The target was prefoldin from Oligohymenophorea.

Target sequence: MEQQQQQVSQEVVQQYNKLKMEYSELLRTSMDIEEEKRENQLVIETIKNLETERRCWRLVGGVLVERTLGEVLNSLKENVESFEKTGVNFSTALKNKEKQLLDFENTHNLRPNRDNFGKKDDGTKKNTGVLA

Starting minibinder: QLLEGERETIPVIPDDDDDDDITAERRTYRTPKGTYYLIILIDKDGEESAFVAKAGSFLAQIGIEPISVDTALAELEAIIAAQ

In silico complex, binder last:
């Protein structure tokens, strides 16, 4: 076993695992943002018919701050808008990371075979490919 | 099932500058999925209401419709049981 061959394989595997972890972290963050957006939207729908001057409370750094429901509703709407903008940013980052992963896999011949069925299942021109 | 945590009086900042007869108590409950608070509001007549809060989230730290203390504790029990 050649030393240079082992050295490239080890470094390549470590970088590949790093890229996969970065993708997984981006995906998790994107999912968390969508869930937080949905939670704010659900609260908006639940409270939109209550009195604007209703007393509400917000816990801020160990202090309880009184707010009107109108102020809370505006804050929730601003949160939804912020989550929408952040979600677009993470969707773009996910696409870029996915391309980076695919390019890395192709360069180093690391491509797993498990994900290629979609291309072959969508109307292969070969008669032998229709055995199912 | 609930582990009683620290109890503390916390400051209340009213929306109106002139007065507020509301005092507040926070009880802290540590769970596998995070720290929860029971926020108890006490009015001038001694009537209590409450809401559940969770550390680390804007949405989870707002009391829109405070409920009875007993109902809020039942909510905490349900949250923990779902973990």
């Amino acid at each position: 076993m050649e030393q240079q061959q082992q050295q490239v394989s080890q470094e390549v595997v470590q970088q590949y695992n790093k890229l996969k972890m970065e993708y997984s972290e981006l995906l998790r963050t994107s999912m968390d943002i969508e869930e937080e957006k949905r939670e704010n939207q659900l609260v908006i729908e639940t409270i939109k018919n209550l009195e604007t001057e209703r007393r509400c409370w917000r816990l801020v750094g160990g202090v309880l701050v009184e707010r009107t429901l109108g102020e809370v509703l505006n804050s929730l709407k601003e949160n939804v808008e912020s989550f929408e903008k952040t979600g677009v940013n993470f969707s773009t980052a996910l696409k870029n990371k996915e391309k980076q992963l695919l390019d890395f896999e192709n360069t180093h011949n690391l491509r797993p075979n498990r994900d290629n069925f979609g291309k072959k299942d969508d109307g292969t021109k070969k008669n032998t490919g229709v055995l199912a | 099932q609930l582990l009683e945590g620290e109890r503390e009086t916390i400051p209340v900042i009213p929306d109106d500058d002139d007065d507020d007869d509301i005092t507040a108590e926070r009880r802290t409950y540590r769970t596998p999925k995070g720290t929860y608070y029971l926020i108890i509001l006490i009015d001038k007549d001694g009537e209590e209401s409450a809401f559940v809060a969770k550390a680390g989230s804007f949405l989870a730290q707002i009391g829109i419709e405070p409920i009875s203390v007993d109902t809020a504790l039942a909510e905490l029990e349900a949250i923990i049981a779902a973990q």

All structures and binding outcomes described here were predicted computationally rather than measured.

## Mutant 1: I62L

Binder loop residue I62 rested against V72 on a target helix. Once I62L was introduced, the predicted interaction strengthened, and this mutant became the current lead. L62 kept V72 and added target R58, suggesting that leucine's branching suited the space between helix and strand.

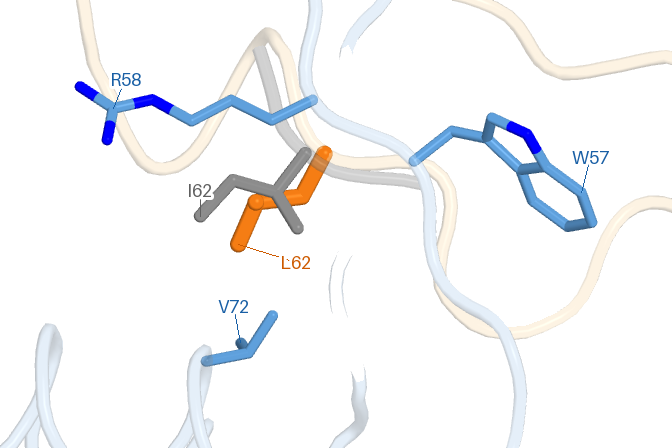
I62L with target W57, R58 and V72; the old side chain is gray, the new one orange and target residues blue. Here and below, any dashes link polar atoms that lie close in one sampled model; the description keeps to bonds found in a majority of the models.

## Mutant 2: A53E

A53, on the binder's fourth strand, grazed target L59. The computed verdict on A53E was a severely impaired binder. No reliable pose emerged; a large, charged side chain may fit poorly beside that leucine.

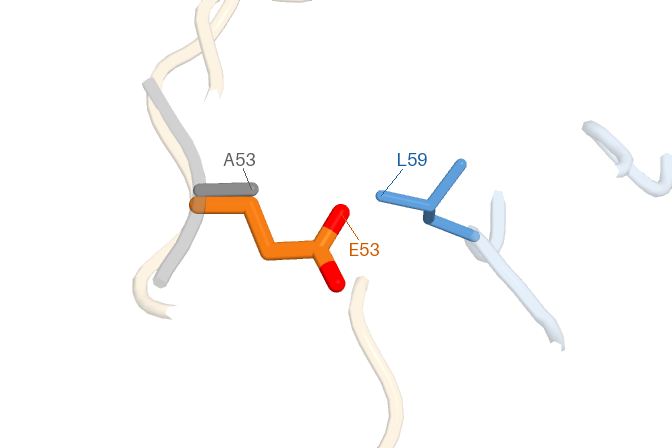
A53E laid onto the earlier design's pose, with target L59.

## Mutant 3: Q61W

Binder loop residue Q61 lay against target L59, their backbones hydrogen-bonded. For Q61W, the prediction was much weaker binding. W61 only brushed target W57 and R58, and the hydrogen bond disappeared, perhaps because the bulky ring displaced the loop.

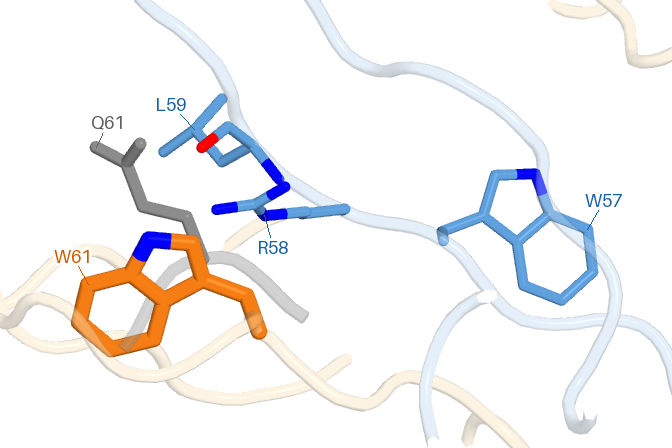
Q61W with target W57, R58 and L59.

## Mutant 4: G63Y

Binder loop residue G63 shared a backbone hydrogen bond with target W57. As for G63Y, the binder ended up with far poorer predicted affinity. Y63 kept the bond and contacted target W57 and L64, but binder I39 and F51 both lost L64. The ring probably crowded out existing packing.

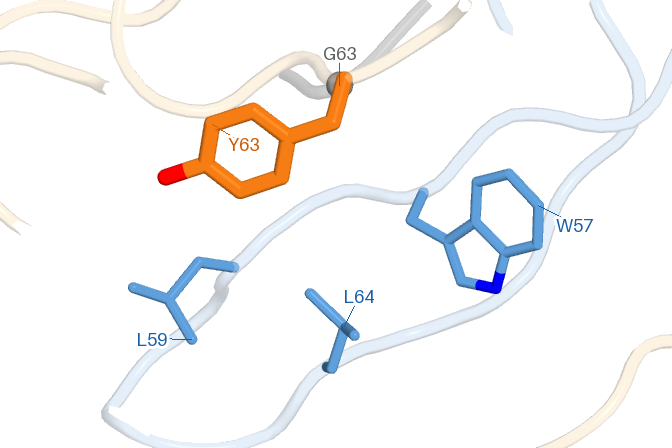
G63Y with target W57, L59 and L64.

## Mutant 5: A24G+F58H+L62E+I64H

Binder strand residue A24 grazed target L64. In the binder's loop, F58 touched target R58, S75 and L76; L62 touched R58 and V72; and I64 touched I47, R54 and C56. Carrying these mutations, the binder formed a much weaker modelled interaction than the current lead.

G24 still grazed L64, but H58 moved to target F83, E62 formed a salt bridge with target R67, and H64 took over binder G63's bond to target W57. Making the hydrophobic side chains polar probably shifted the loop.

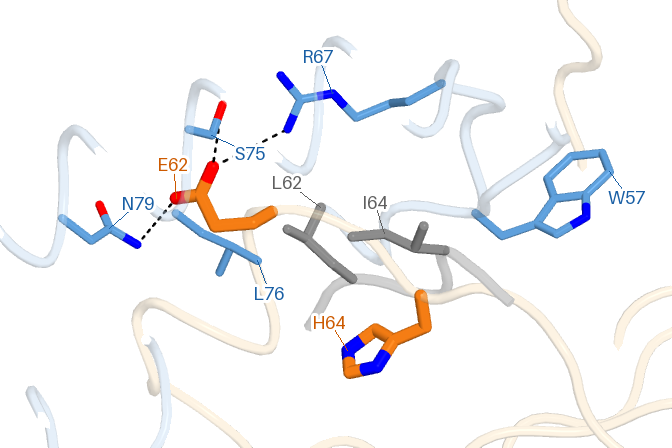
L62E+I64H with target W57, R67, S75, L76 and N79, the old binder laid onto the new pose.

## Mutant 6: L41Y+F58L+L59R+E65P

Binder strand residue L41 touched target W57. In the binder's loop, F58 met target R58, S75 and L76; L59 met E39, N40 and V43; and E65 met L50 and formed a salt bridge with R54. Predicted affinity fell sharply. Without a dependable pose, the contacts offered no explanation, and no single mutation could be blamed.

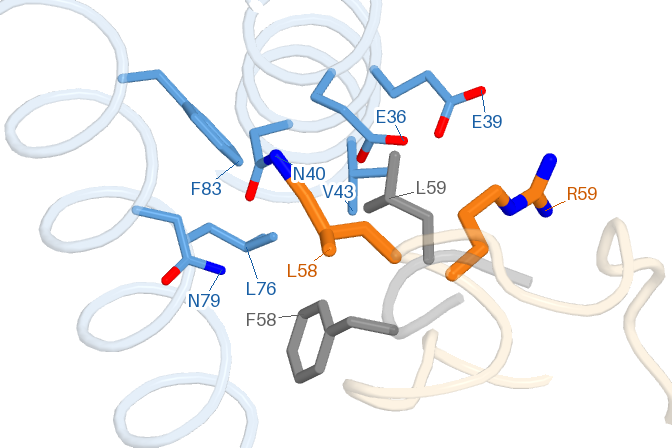
F58L+L59R with target E36, E39, N40, V43, L76, N79 and F83.

## Mutant 7: D15L+F58W

Binder loop residue D15 had no stable contact, while F58 lay against target R58, S75 and L76. Once D15L+F58W was introduced, the modelled interaction strengthened, and both mutations joined I62L in the current lead.

L15 leaned on target E66 and hydrogen-bonded to it through the backbone, while W58 retained phenylalanine's partners. Removing a negative charge near E66, enlarging the ring, or both could explain the gain.

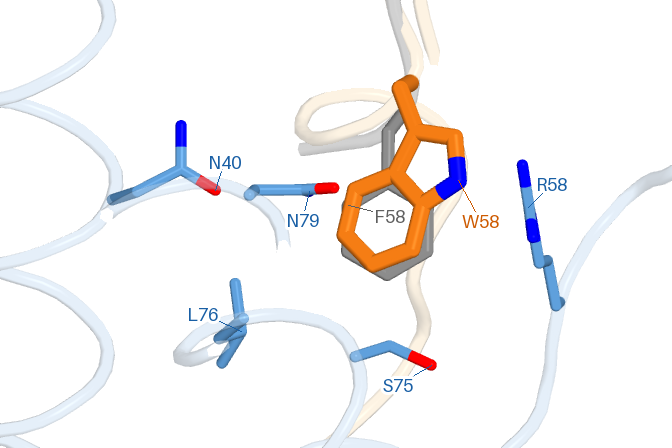
F58W with target N40, R58, S75, L76 and N79.

## Mutant 8: I13E

Binder loop residue I13 covered target V63 and V65 and shared backbone hydrogen bonds with L64 and E66. The computed verdict on I13E was a roughly equivalent binder, and it was not kept. E13 lost V63 but retained V65 and both bonds, suggesting that the backbone mattered most here.

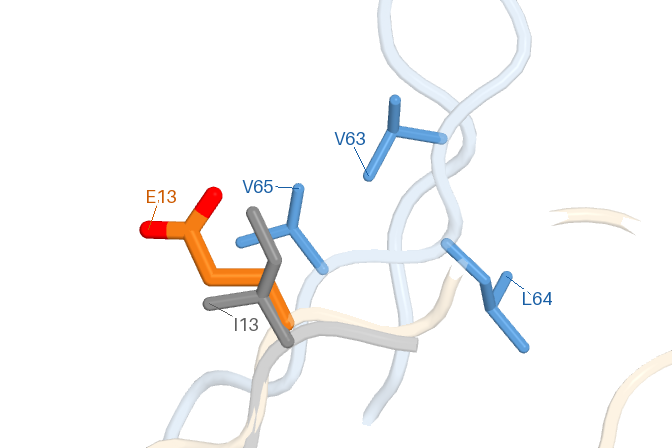
I13E with target V63, L64 and V65.

## Mutant 9: F51L+W58S

Binder strand residue F51 touched target W57 and L64, and W58 touched target R58, S75 and L76. For F51L+W58S, the prediction was far worse binding. L51 merely skimmed W57, and S58 had no lasting partner. Losing either aromatic ring, or both, probably left the surfaces poorly packed.

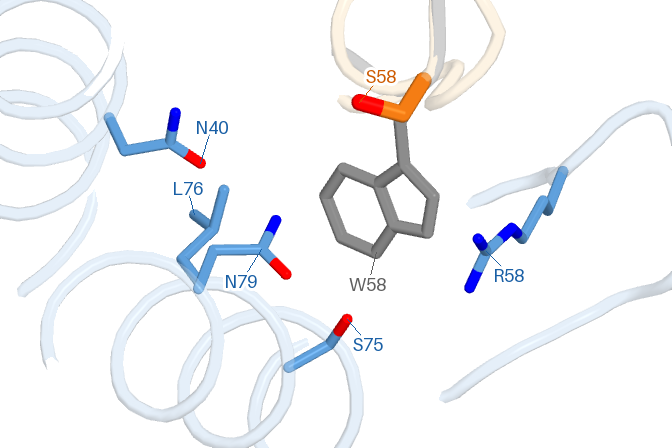
W58S with target N40, R58, S75, L76 and N79.

## Mutant 10: I64F

Binder I64 nestled against target I47, C56 and V72, its backbone hydrogen-bonded to R54. With I64F, the binder ended up with lower predicted affinity. F64 kept the packing partners but lost the bond, and binder D21 lost its salt bridge to target R55. The ring may have been too bulky for this site.

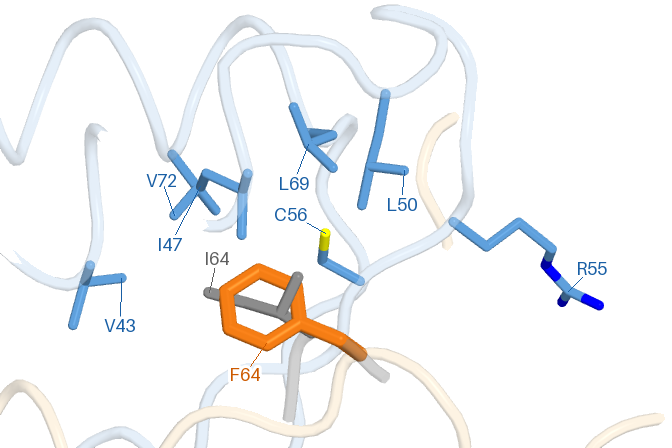
I64F with target V43, I47, L50, R55, C56, L69 and V72.

## Mutant 11: L15I+P66L

Binder L15 contacted target E66, and binder loop residue P66 grazed target W57. Carrying L15I+P66L, the binder roughly matched the current lead in predicted affinity and did not replace it. I15 added target R67 and T68. L66 settled onto W57 as binder F51 left it, so gains and losses may have cancelled.

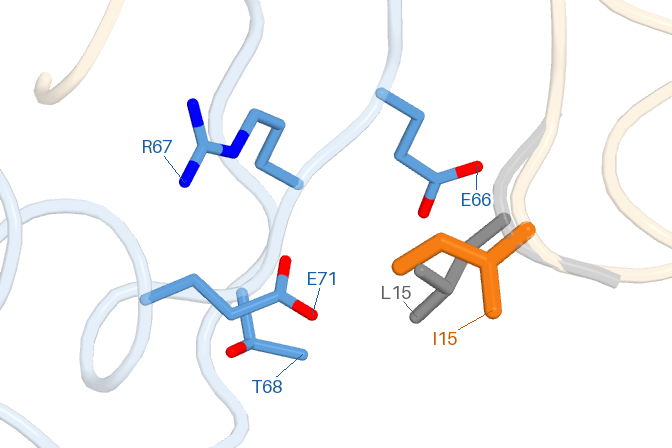
L15I with target E66, R67, T68 and E71.

## Mutant 12: P14N+W58N

Binder loop residue P14 skimmed target E66, while W58 rested on target R58, S75 and L76. Predicted affinity went down for P14N+W58N. N14 only brushed target R55 and E66, and N58 scarcely reached R58. Lost tryptophan packing was a likely cause, though removing proline may also have loosened its loop.

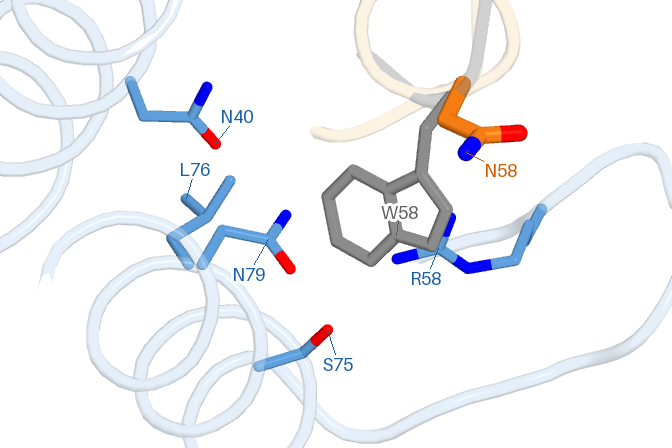
W58N with target N40, R58, S75, L76 and N79.

## Mutant 13: P66V

Binder P66 lightly touched target W57. Once P66V was introduced, the predicted interaction remained essentially unaltered, and the current lead stood. V66 made equally faint contact, suggesting a peripheral position.

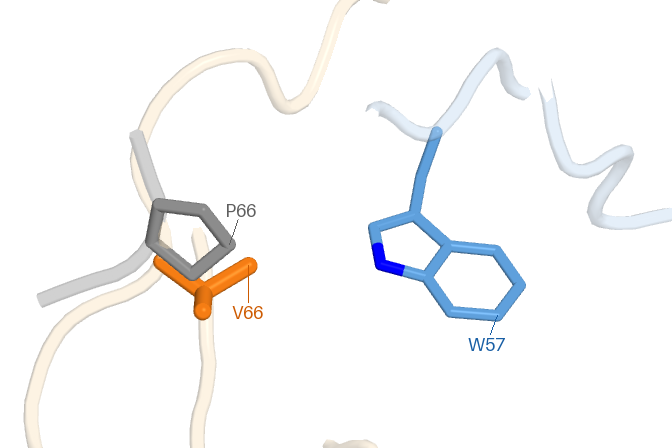
P66V with target W57.

## Mutant 14: I10M+P14K+L41M+W58R

Binder loop residue I10 grazed target L59, G62 and L64, and P14 grazed E66. Binder L41 lay against target W57 and L64, and W58 against R58, S75 and L76. The computed verdict was an impaired binder.

M10 pressed onto target L59, G62 and V63, while K14 and M41 kept their predecessors' contacts. Binder R58 only skimmed target N79, perhaps repelled by the target's own R58, although its effect was not isolated.

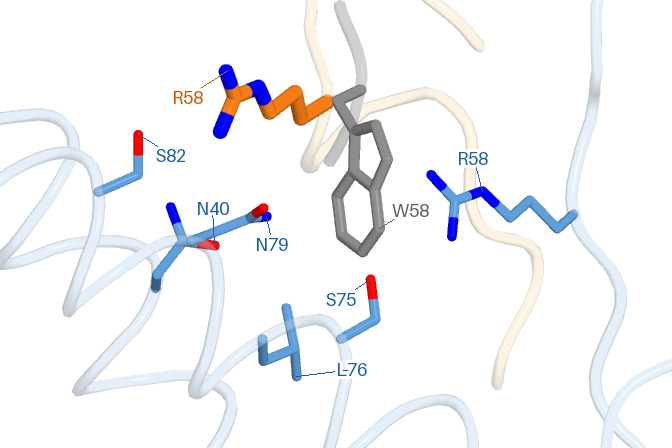
W58R with target N40, R58, S75, L76, N79 and S82.

## Mutant 15: D19I

Binder loop residue D19 sat near target E66, another negative charge. For D19I, the prediction was no real difference in binding, so it was not retained. I19 brushed target R55. Any relief of repulsion may have been offset elsewhere, as binder I64 lost its hydrogen bond to target R54.

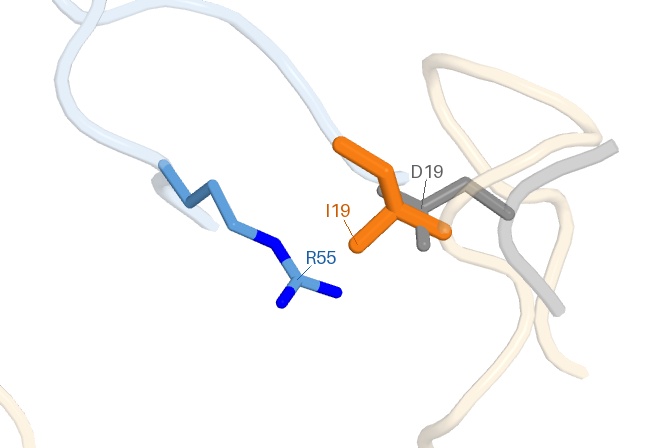
D19I with target R55.

## Mutant 16: D19E+E65L

Binder D19 lay near target E66, and binder E65 touched target L50. As for D19E+E65L, the binder was expected to bind about as well as before, and the current lead stayed. E19 had no persistent contact, while L65 met target L50 and R54, apparently adding too little to matter.

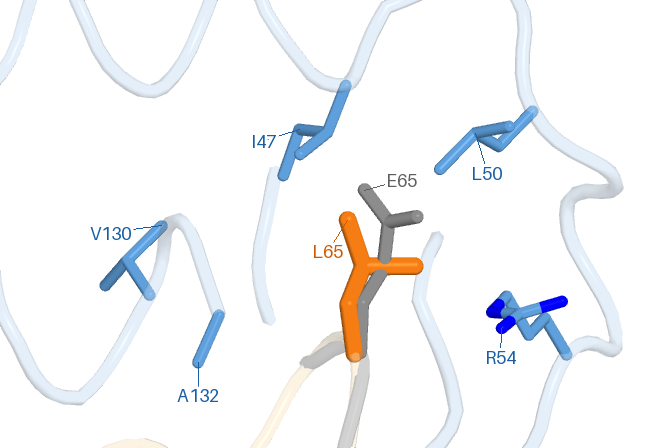
E65L with target I47, L50, R54, V130 and A132.

## Mutant 17: D16S+L59A+E65F+S68E

Among these binder loop residues, D16 and S68 had no stable contacts, L59 touched target E39, N40 and V43, and E65 touched target L50. Carrying all four mutations, the binder formed a stronger predicted interaction than the current lead and replaced it.

F65 spread across target T46, I47, L50 and R54, A59 gave up V43, and S16 and E68 remained unengaged. Aromatic coverage of a largely hydrophobic patch plausibly helped, but none of these mutations was tested alone.

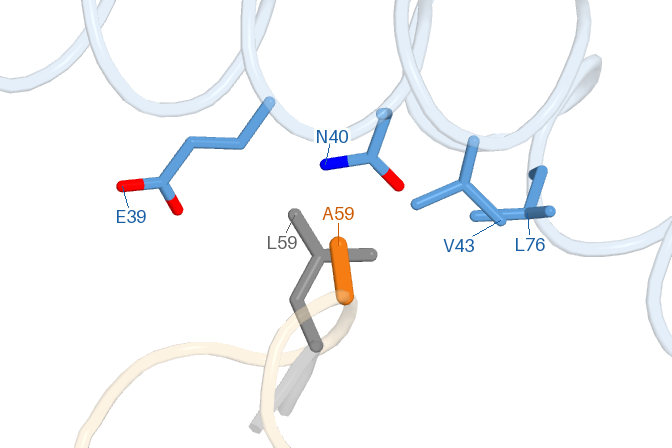
L59A with target E39, N40, V43 and L76.

## What the predictions favored

The best design carried D15L+D16S+F58W+L59A+I62L+E65F+S68E and was predicted to bind far better than the starting minibinder.

Final sequence: QLLEGERETIPVIPLSDDDDDITAERRTYRTPKGTYYLIILIDKDGEESAFVAKAGSWAAQLGIFPIEVDTALAELEAIIAAQ

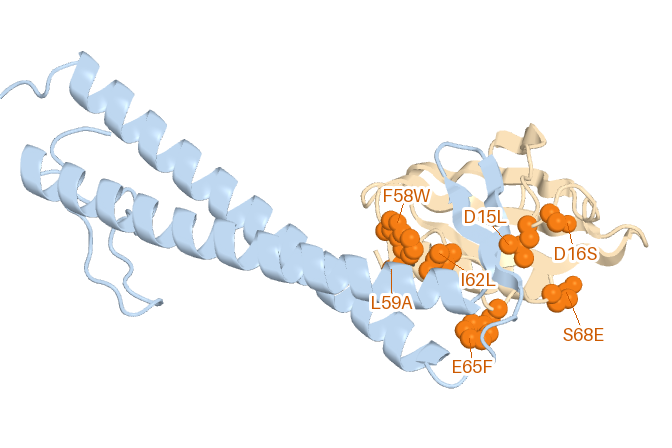
The final complex, with the target pale blue, the binder pale orange and side chains that differ from the start as orange spheres.

The predictions favored a binder that held the target's strands through backbone hydrogen bonds: binder P11, I13 and L15 to target L64 and E66, and binder Q61 and G63 to target L59 and W57. Binder Y37, I39, L41 and F51 supplied hydrophobic cover for target W57, L59 and L64.

Toward the target's helices, the favored binder side chains were a large aromatic at 58, leucine at 62 and isoleucine at 64. An aliphatic residue at 15 and phenylalanine at 65 also appeared useful, though only tested in combinations. Binder positions 13, 19 and 66 tolerated the substitutions tried without benefit.

The predictions argued against glutamate at binder position 53, bulky rings at 61, 63 and 64, and combinations that removed the large aromatic at 58 or made 62 and 64 polar. New contacts seemed worth little when they displaced existing packing or backbone hydrogen bonds.